The starting design is a nanobody (VHH) that sits against a patch of helices and a neighbouring loop on its target, a bacterial HAD-IIIA family hydrolase.

Target sequence: MTLEDRAKLVKVFVMDVDGTLTDGAMYYTAAGEYMKRFSTRDGMGVTLLRRAGIIPAIITSEQSEIARSRAEKLGIQHVILGSHDKTASLMGLCDQLSVPIASIAYIGDDINDRNVMQLCGCTACPSDAVTSVREIAHYICKAPGGNGAVREFAELILTAQQQPVTVPERW

Starting binder sequence: EVQLVESGGGLVQPGRSLTLSCAASGSISNNDFLGWYRQAPGKQRELVAAILKSMIFYADSVKGRFTISRDNAKNSIYLQMNSLRPEDTALYYCARVDQYRPNGFYWGQGTQVTVSS

Co-folded model of the target and the binder:
Amino acid sequence: MTLEDRAKLVKVFVMDVDGTLTDGAMYYTAAGEYMKRFSTRDGMGVTLLRRAGIIPAIITSEQSEIARSRAEKLGIQHVILGSHDKTASLMGLCDQLSVPIASIAYIGDDINDRNVMQLCGCTACPSDAVTSVREIAHYICKAPGGNGAVREFAELILTAQQQPVTVPERW
Amino acid sequence: EVQLVESGGGLVQPGRSLTLSCAASGSISNNDFLGWYRQAPGKQRELVAAILKSMIFYADSVKGRFTISRDNAKNSIYLQMNSLRPEDTALYYCARVDQYRPNGFYWGQGTQVTVSS
């Protein structure tokens, strides 16, 4: 199957957080992590996906209220925090949404994404993803994590589905 | 607390079959993610097969040769391994995962499978 053929089947867009929606930087005090940096470009990518009827979702290994807050801002209703096994989380999400695994787009950046990416229908990674993830992704973004990678993959999917990739007059 | 105990491993010749069993101490249900993982020396642990309700996953390296199944009445999970190859040599672990809980991942101690002539 071509990358375009895979992108046409996408109904659900699943994202990792650290290293994918962020650049992987962790901002800590003695009390723990206190902030994450997100890109407005990636945020618009999520909005465009939602408007096209593609369901955005987050699966992260971290138990992070910062990630939950960002998801709420973007209208992401399916958020799995503290995942011990992203494959298990993804299969549970597919069951919850009654969609086949072939309709899942997945973007991730690190070694704990490899197994789940291998079963998803359309996969990508940021340009700065680890080598073992880049070797198996269907698409390697030109943009790095936290600075346009999610937007880039979203636009690839929307273009393949002949959906708008421009900001509407009112959004 | 759930305990998982694997059995059925051993030394076998290439091309032969083994059935691995996993006994769970607590009840299992169709809502449980149940998986078989393996770890060969010097390699990372990898997911081999998984089942959640009617969804079944197999790693590409084992598709068509391995079959996962479960028997909820016996609290047991099985892995039928056919046409075994030397590269299937590994310590095999049964896993039960509650994908919605931070501490919902349970492993057994593993059972060794060795495929050699």
């Amino acid at each position: 199957m071509t990358l375009e053929d895979r992108a046409k089947l996408v109904k659900v867009f699943v994202m990792d957080v650290d290293g994918t929606l962020t650049d992987g930087a962790m901002y800590y005090t003695a009390a723990g992590e206190y902030m994450k940096r997100f890109s407005t470009r990636d945020g618009m990518g999520v909005t465009l996906l939602r408007r096209a009827g593609i369901i955005p979702a987050i699966i992260t290994s971290e138990q992070s209220e910062i990630a939950r807050s960002r998801a709420e801002k973007l209208g992401i209703q399916h958020v799995i925090l503290g995942s011990h096994d992203k494959t298990a989380s993804l299969m549970g999400l597919c069951d919850q949404l009654s969609v086949p695994i072939a309709s899942i787009a997945y973007i991730g950046d690190d070694i704990n994404d490899r197994n789940v990416m291998q079963l998803c229908g359309c996969t990508a990674c940021p340009s700065d993803a680890v080598t073992s993830v880049r070797e198996i992704a269907h698409y390697i973004c030109k943009a790095p994590g936290g600075n346009g990678a999610v937007r880039e993959f979203a636009e690839l999917i929307l273009t393949a589905q002949q959906q708008p990739v421009t900001v509407p007059e009112r959004w | 607390e759930v305990q998982l105990v694997e059995s059925g491993g051993g030394l076998v010749q290439p091309g032969r079959s083994l059935t691995l069993s996993c006994a769970a101490s607590g009840s299992i249900s169709n809502n449980d993610f149940l998986g078989w993982y393996r770890q060969a020396p010097g390699k990372q642990r990898e997911l081999v097969a998984a089942i959640l309700k009617s969804m079944i996953f197999y790693a590409d390296s084992v598709k068509g040769r391995f079959t996962i199944s479960r028997d909820n009445a016996k609290n047991s999970i099985y892995l039928q391994m056919n046409s075994l190859r030397p590269e299937d040599t590994a310590l095999y672990y049964c896993a039960r995962v509650d994908q919605y809980r931070p501490n919902g991942f349970y492993w057994g101690q593993g059972t060794q499978v060795t495929v050699s002539s």

Residues are numbered sequentially along each chain, not by an antibody scheme. All structures and effects on binding here are computed estimates, presumably reasonable but not measured.

The binder's F33 in CDR1 and A50, L52, M55 and F57 in CDR2 gather around target M91, while binder K53 forms a salt bridge with target D95. From CDR3, N103 and F105 meet the target loop around H84 and D85. The framework also takes part: its Y37 hydrogen-bonds to target D85, and its L47 and Q44 rest against target T87 and I111, respectively. Each design is made from, and compared with, the current lead, initially this starting sequence.

## Design 1: Q99Y

Binder Q99, in CDR3, only grazes target A88, S89 and G92. The predicted outcome for Q99Y is a loss of affinity. The variant has no reliable pose, so its contacts are unknown, but an aromatic ring may be too bulky this close to the helix.

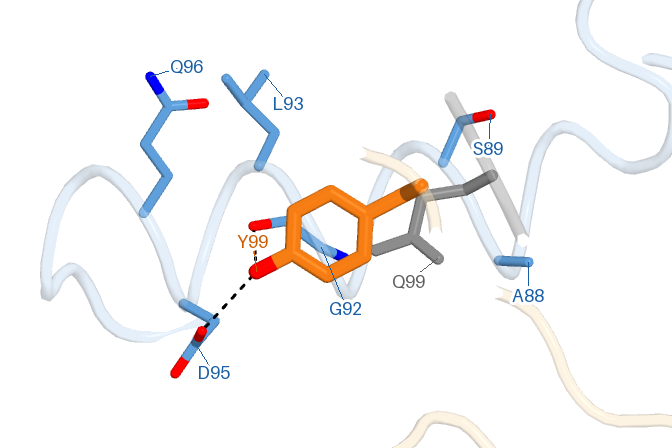
Q99Y near target A88, S89, G92 and D95, with the old side chain gray, the new one orange and target residues blue. The close-ups each come from a single predicted structure, whose polar contacts are dashed; the text follows the consensus of the predictions, so the two can differ.

## Design 2: P102T

Binder P102, also in CDR3, lightly brushes target H84. P102T is expected to leave affinity about the same. Threonine lies against target G82 and makes a backbone hydrogen bond to H84, gains perhaps offset by losing proline's rigidity. The swap is not kept.

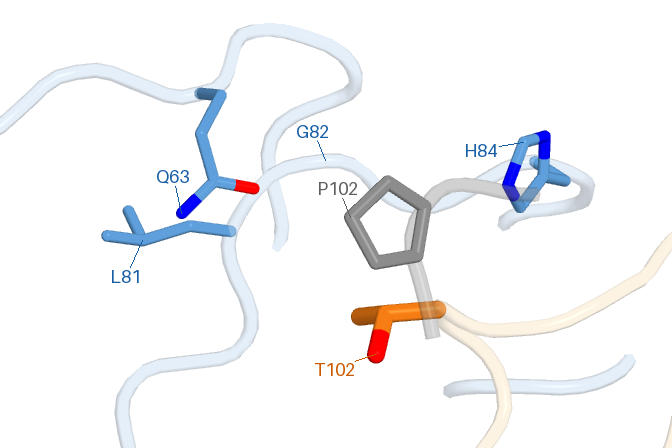
P102T beside target L81, G82 and H84.

## Design 3: A50M

Binder A50 rests its methyl group on target M91. Following A50M, the target is predicted to be bound far worse than by the current lead. No dependable pose emerges, probably because the longer side chain competes for the space M91 occupies.

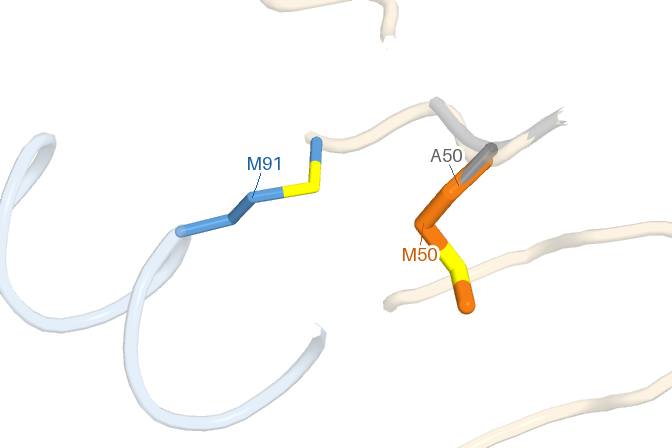
A50M laid onto the earlier design's pose, beside target M91.

## Design 4: M55W/F57Y

Binder M55 lies against target M91, C94 and D95, and binder F57 against target M91 and L119. The computed change in binding for M55W/F57Y is a large decrease. The variant cannot be placed with confidence. Both swaps add bulk around target M91, so crowding is a plausible cause.

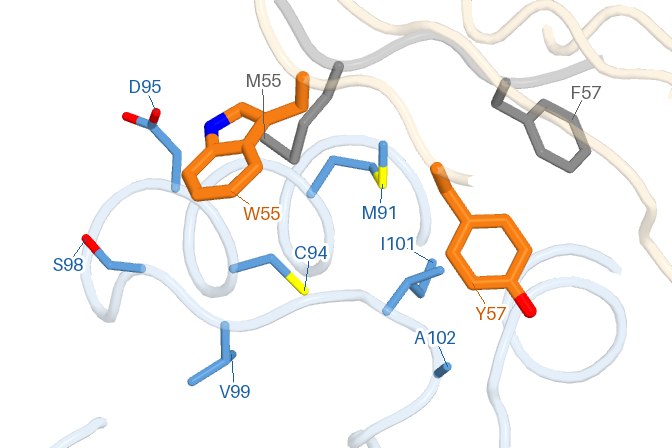
M55W/F57Y with target M91, C94, D95 and I101.

## Design 5: F57Y

F57Y alone adds just a hydroxyl to the binder ring that meets target M91 and L119. The predicted outcome is a loss of affinity. The pose is again uncertain, and the hydroxyl may be costly to bury between nonpolar side chains. The milder loss suggests that M55W adds harm of its own in the previous pair.

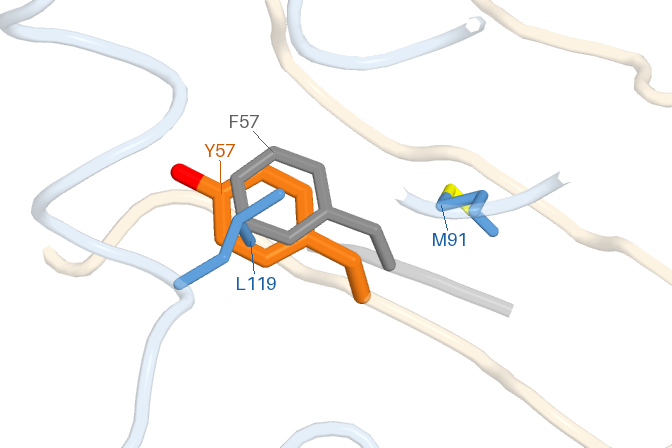
F57Y beside target M91 and L119.

## Design 6: L52D

Binder L52 makes a hydrophobic contact with target M91. L52D is expected to lower affinity sharply. No convincing complex results. Aspartate likely removes nonpolar cover from M91 while bringing a negative charge near target D95.

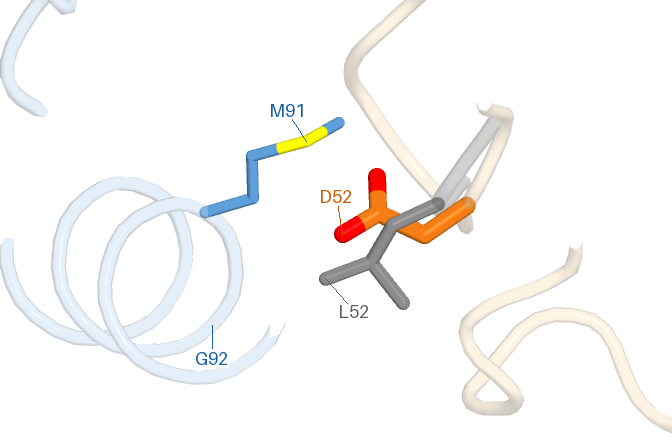
L52D laid onto the earlier design's pose, with target M91 and G92.

## Design 7: M55S/F105Y

Binder M55 covers target M91, C94 and D95, while binder F105 leans on target H84 and D85. Following M55S/F105Y, the target is predicted to be bound much more weakly than by the current lead. With no settled pose, the cause could be the lost methionine packing, the added hydroxyl, or both.

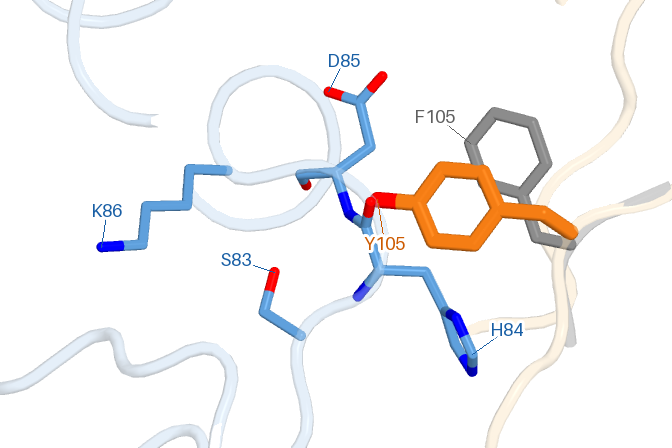
F105Y laid onto the earlier design's pose, with target S83, H84, D85 and K86.

## Design 8: F33S/F57I

Binder F33 spans target T87, A88 and M91, and binder F57 touches target M91 and L119. Computed binding for F33S/F57I is essentially unchanged. S33 keeps only target A88, I57 keeps both of its partners, and binder V97 picks up target D85. Isoleucine seems to preserve the nonpolar contact, though the two swaps could be offsetting each other. The starting design remains the current lead.

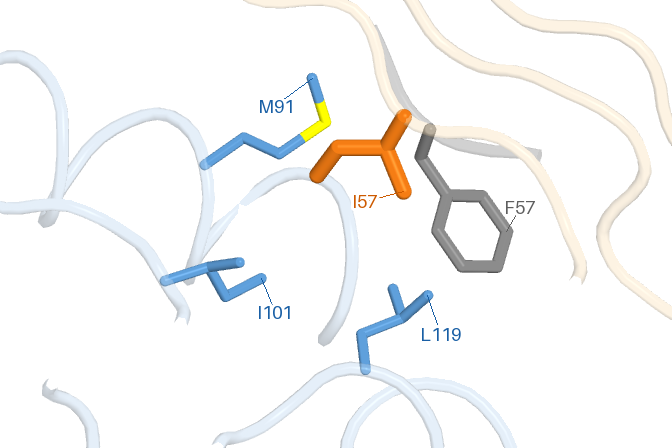
F57I with target M91, I101 and L119.

## Design 9: F105S

The ring of binder F105 lies against target H84 and D85. The predicted outcome for F105S is a large loss of affinity. The variant finds no trustworthy pose, presumably because serine cannot replace the broad surface that the ring offers this loop.

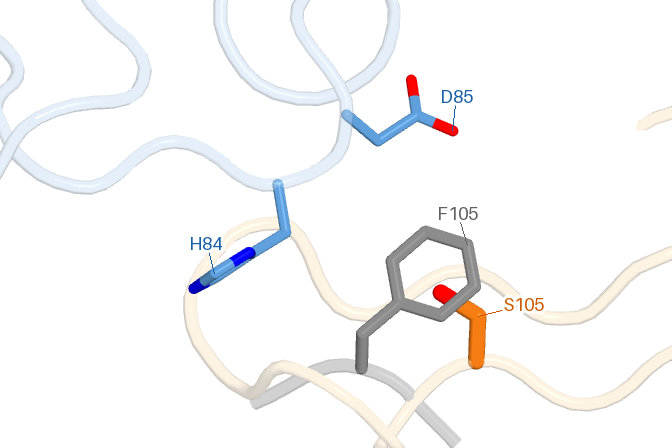
F105S beside target H84 and D85.

## Design 10: N31S/G104R

Binder N31, in CDR1, has no consistent target contact, and binder G104, in CDR3, only skims target H84. N31S/G104R is expected to raise affinity greatly, and this design becomes the current lead.

S31 hydrogen-bonds to target D95, while R104 has no lasting partner on the target. The pose also shifts. Binder L52 gains target D95, and binder F57 gains target T87 and N115, while binder M55 and V97 lose target D95 and A88, respectively. A hydroxyl suits a carboxylate, so the new bond may help, but neither swap is tested alone and the credit belongs to the pair.

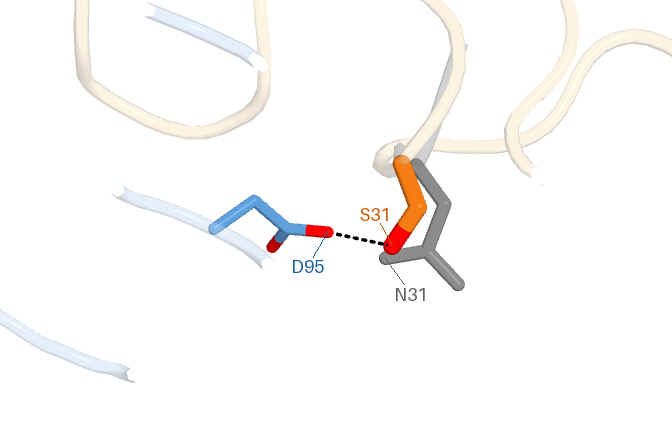
N31S beside target D95, with the old binder laid onto the new pose.

## Design 11: N103G

In the current lead, binder N103 hydrogen-bonds to the backbone of target L81. Following N103G, the target is predicted to be bound far worse. Glycine retains only a glancing contact with target H84. Removing the amide probably releases an anchor on the target backbone and may also loosen CDR3.

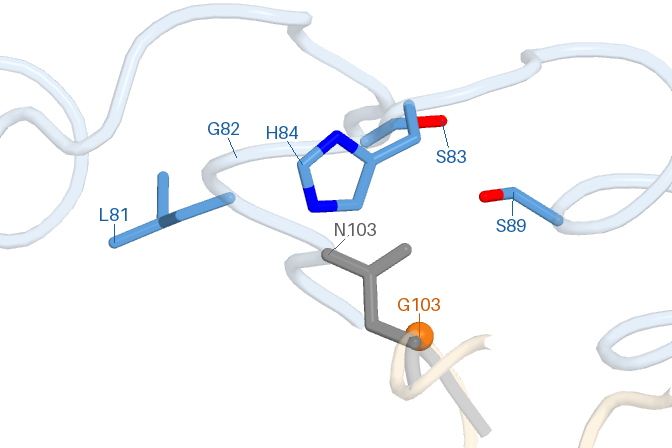
N103G with target L81, G82, S83 and H84.

## Design 12: S31T/M55S

Binder S31 hydrogen-bonds to target D95, and binder M55 now nestles against target M91, C94 and I101. The computed change in binding for S31T/M55S is a large decrease. There is no reliable pose to inspect. Both designs containing M55S fare badly, which points to lost hydrophobic packing, although neither isolates that swap.

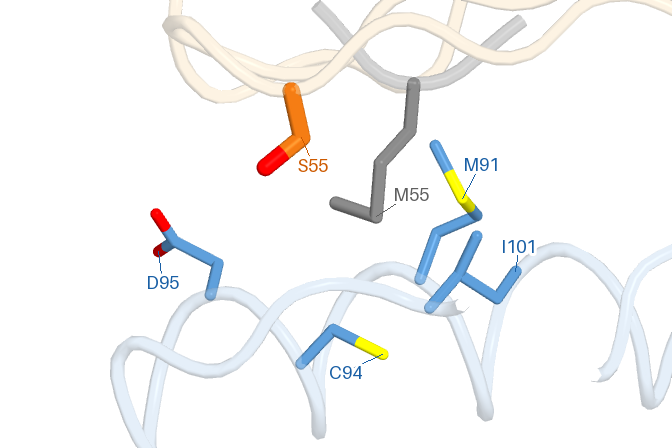
M55S with target M91, C94, D95 and I101.

## Design 13: L52H/K53Y

Binder L52 touches target M91 and D95, and binder K53 forms the salt bridge to that same aspartate. The predicted outcome for L52H/K53Y is a large loss of affinity. The binder's placement becomes uncertain. Tyrosine cannot supply the positive charge and histidine is more polar than leucine, so either could be responsible.

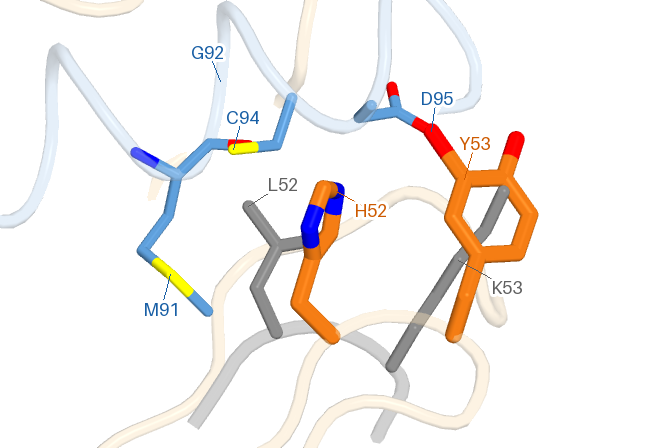
L52H/K53Y with target M91, G92, C94 and D95.

## Design 14: A50D

Binder A50 still sits against target M91. A50D is expected to lower affinity severely. No well-defined pose emerges, and burying a carboxylate here is likely costly. Together with A50M, this suggests a space suited to a small, nonpolar side chain.

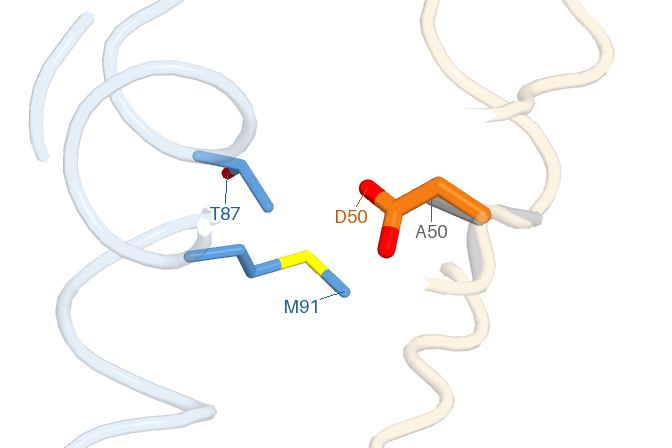
A50D laid onto the earlier design's pose, with target T87 and M91.

## Design 15: Y100S

Binder Y100, in CDR3, makes no sustained contact with the target. Following Y100S, the target is predicted to be bound better than by the current lead, so the swap is carried forward with N31S/G104R. S100 has no regular target partner either, and binder F105 loses its contact with target D85. The contacts do not explain the gain.

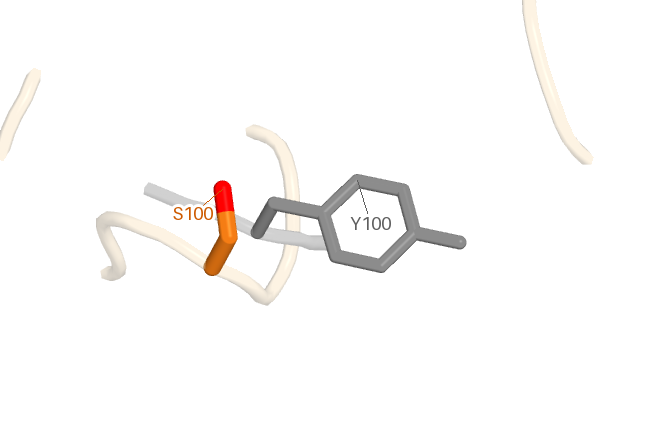
Y100S, with no target residue close enough to be drawn.

## Design 16: F57M

Binder F57 now lies across target T87, N115 and L119. The computed change in binding for F57M is a large decrease.

Methionine keeps target L119 but otherwise meets target M91 and I101, and the pose moves. Binder F33 gains target T87, and binder L47 gains target N115 and L119. However, binder L52 leaves target D95, and framework D60 loses a salt bridge to target R114 and a hydrogen bond to target Q118. The flexible chain may seat the binder in a way that sacrifices those polar links.

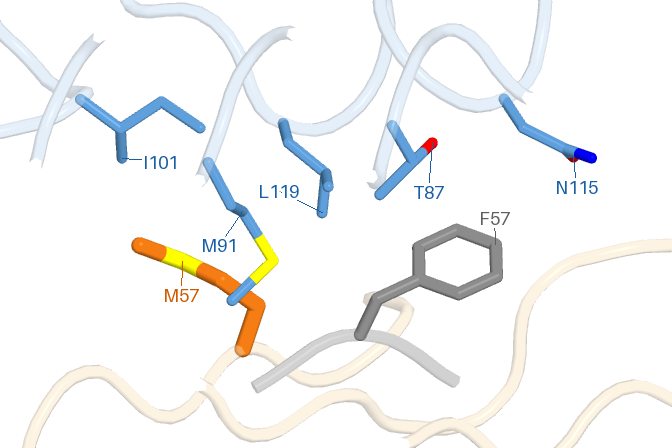
F57M with target T87, M91, I101, N115 and L119.

## Design 17: D98L

Binder D98, in CDR3, has no persistent contact with the target. The predicted outcome for D98L is a gain of affinity, and the swap is kept. L98 likewise holds no target contact, while binder F105 regains target D85. That is a doubtful explanation, since Y100S improves the prediction while losing the same contact. An indirect effect on the shape of CDR3 is possible.

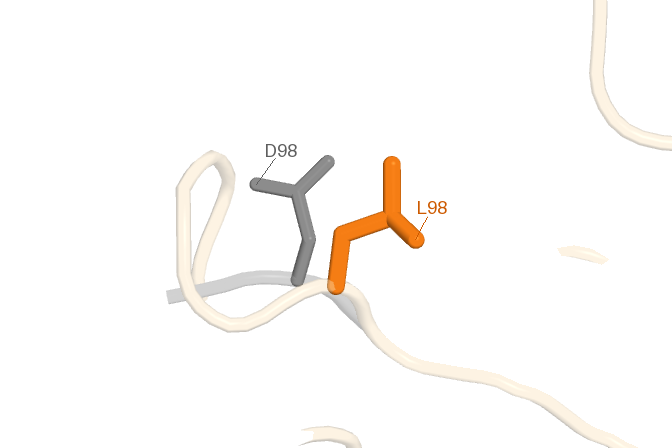
D98L, with no target residue near enough to be shown.

## The final design and what the target favors

The best design overall carries N31S/D98L/Y100S/G104R. It is predicted to bind far better than the start, and its interface is modelled with confidence.

Final binder sequence: EVQLVESGGGLVQPGRSLTLSCAASGSISNSDFLGWYRQAPGKQRELVAAILKSMIFYADSVKGRFTISRDNAKNSIYLQMNSLRPEDTALYYCARVLQSRPNRFYWGQGTQVTVSS

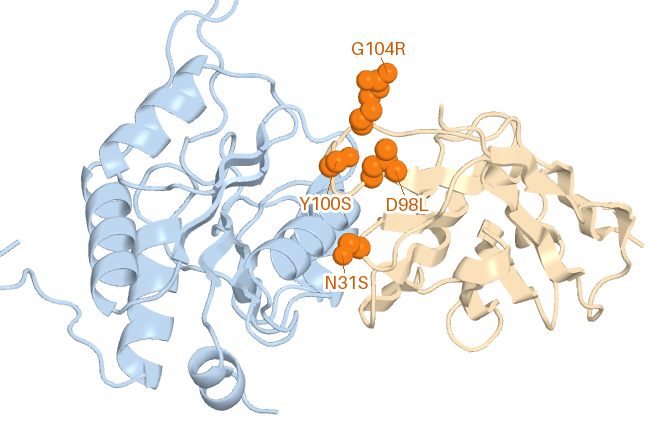
The whole final complex, with the target pale blue, the binder pale orange and side chains that differ from the start as orange spheres.

The predictions favor a close hydrophobic fit around target M91, made by a small binder A50 and nonpolar L52 and M55. Binder F57 extends this surface to target T87, N115 and L119. Tyrosine and methionine both do worse there, and isoleucine is tolerated in its one test, alongside F33S in the starting pose.

Around that core, the predictions favor polar partners for the target's charges. In the final complex, binder S31, K53 and Q99 all engage target D95. Framework Y37 and D60 pair with target D85 and R114, respectively, though neither is tested by a swap. Along the target's G82 to D85 loop, the favored binder residues are an amide at 103 to bond with the backbone and a phenylalanine at 105 to cover H84 and D85. Binder L98 and S100 appear to help indirectly, while R104 is supported only together with S31.

The changes to avoid, as modelled, are added bulk or negative charge beside target M91, tyrosine at binder position 99, and trimming binder N103 or F105. Replacing binder K53 or M55 also looks risky, although that evidence comes from paired swaps.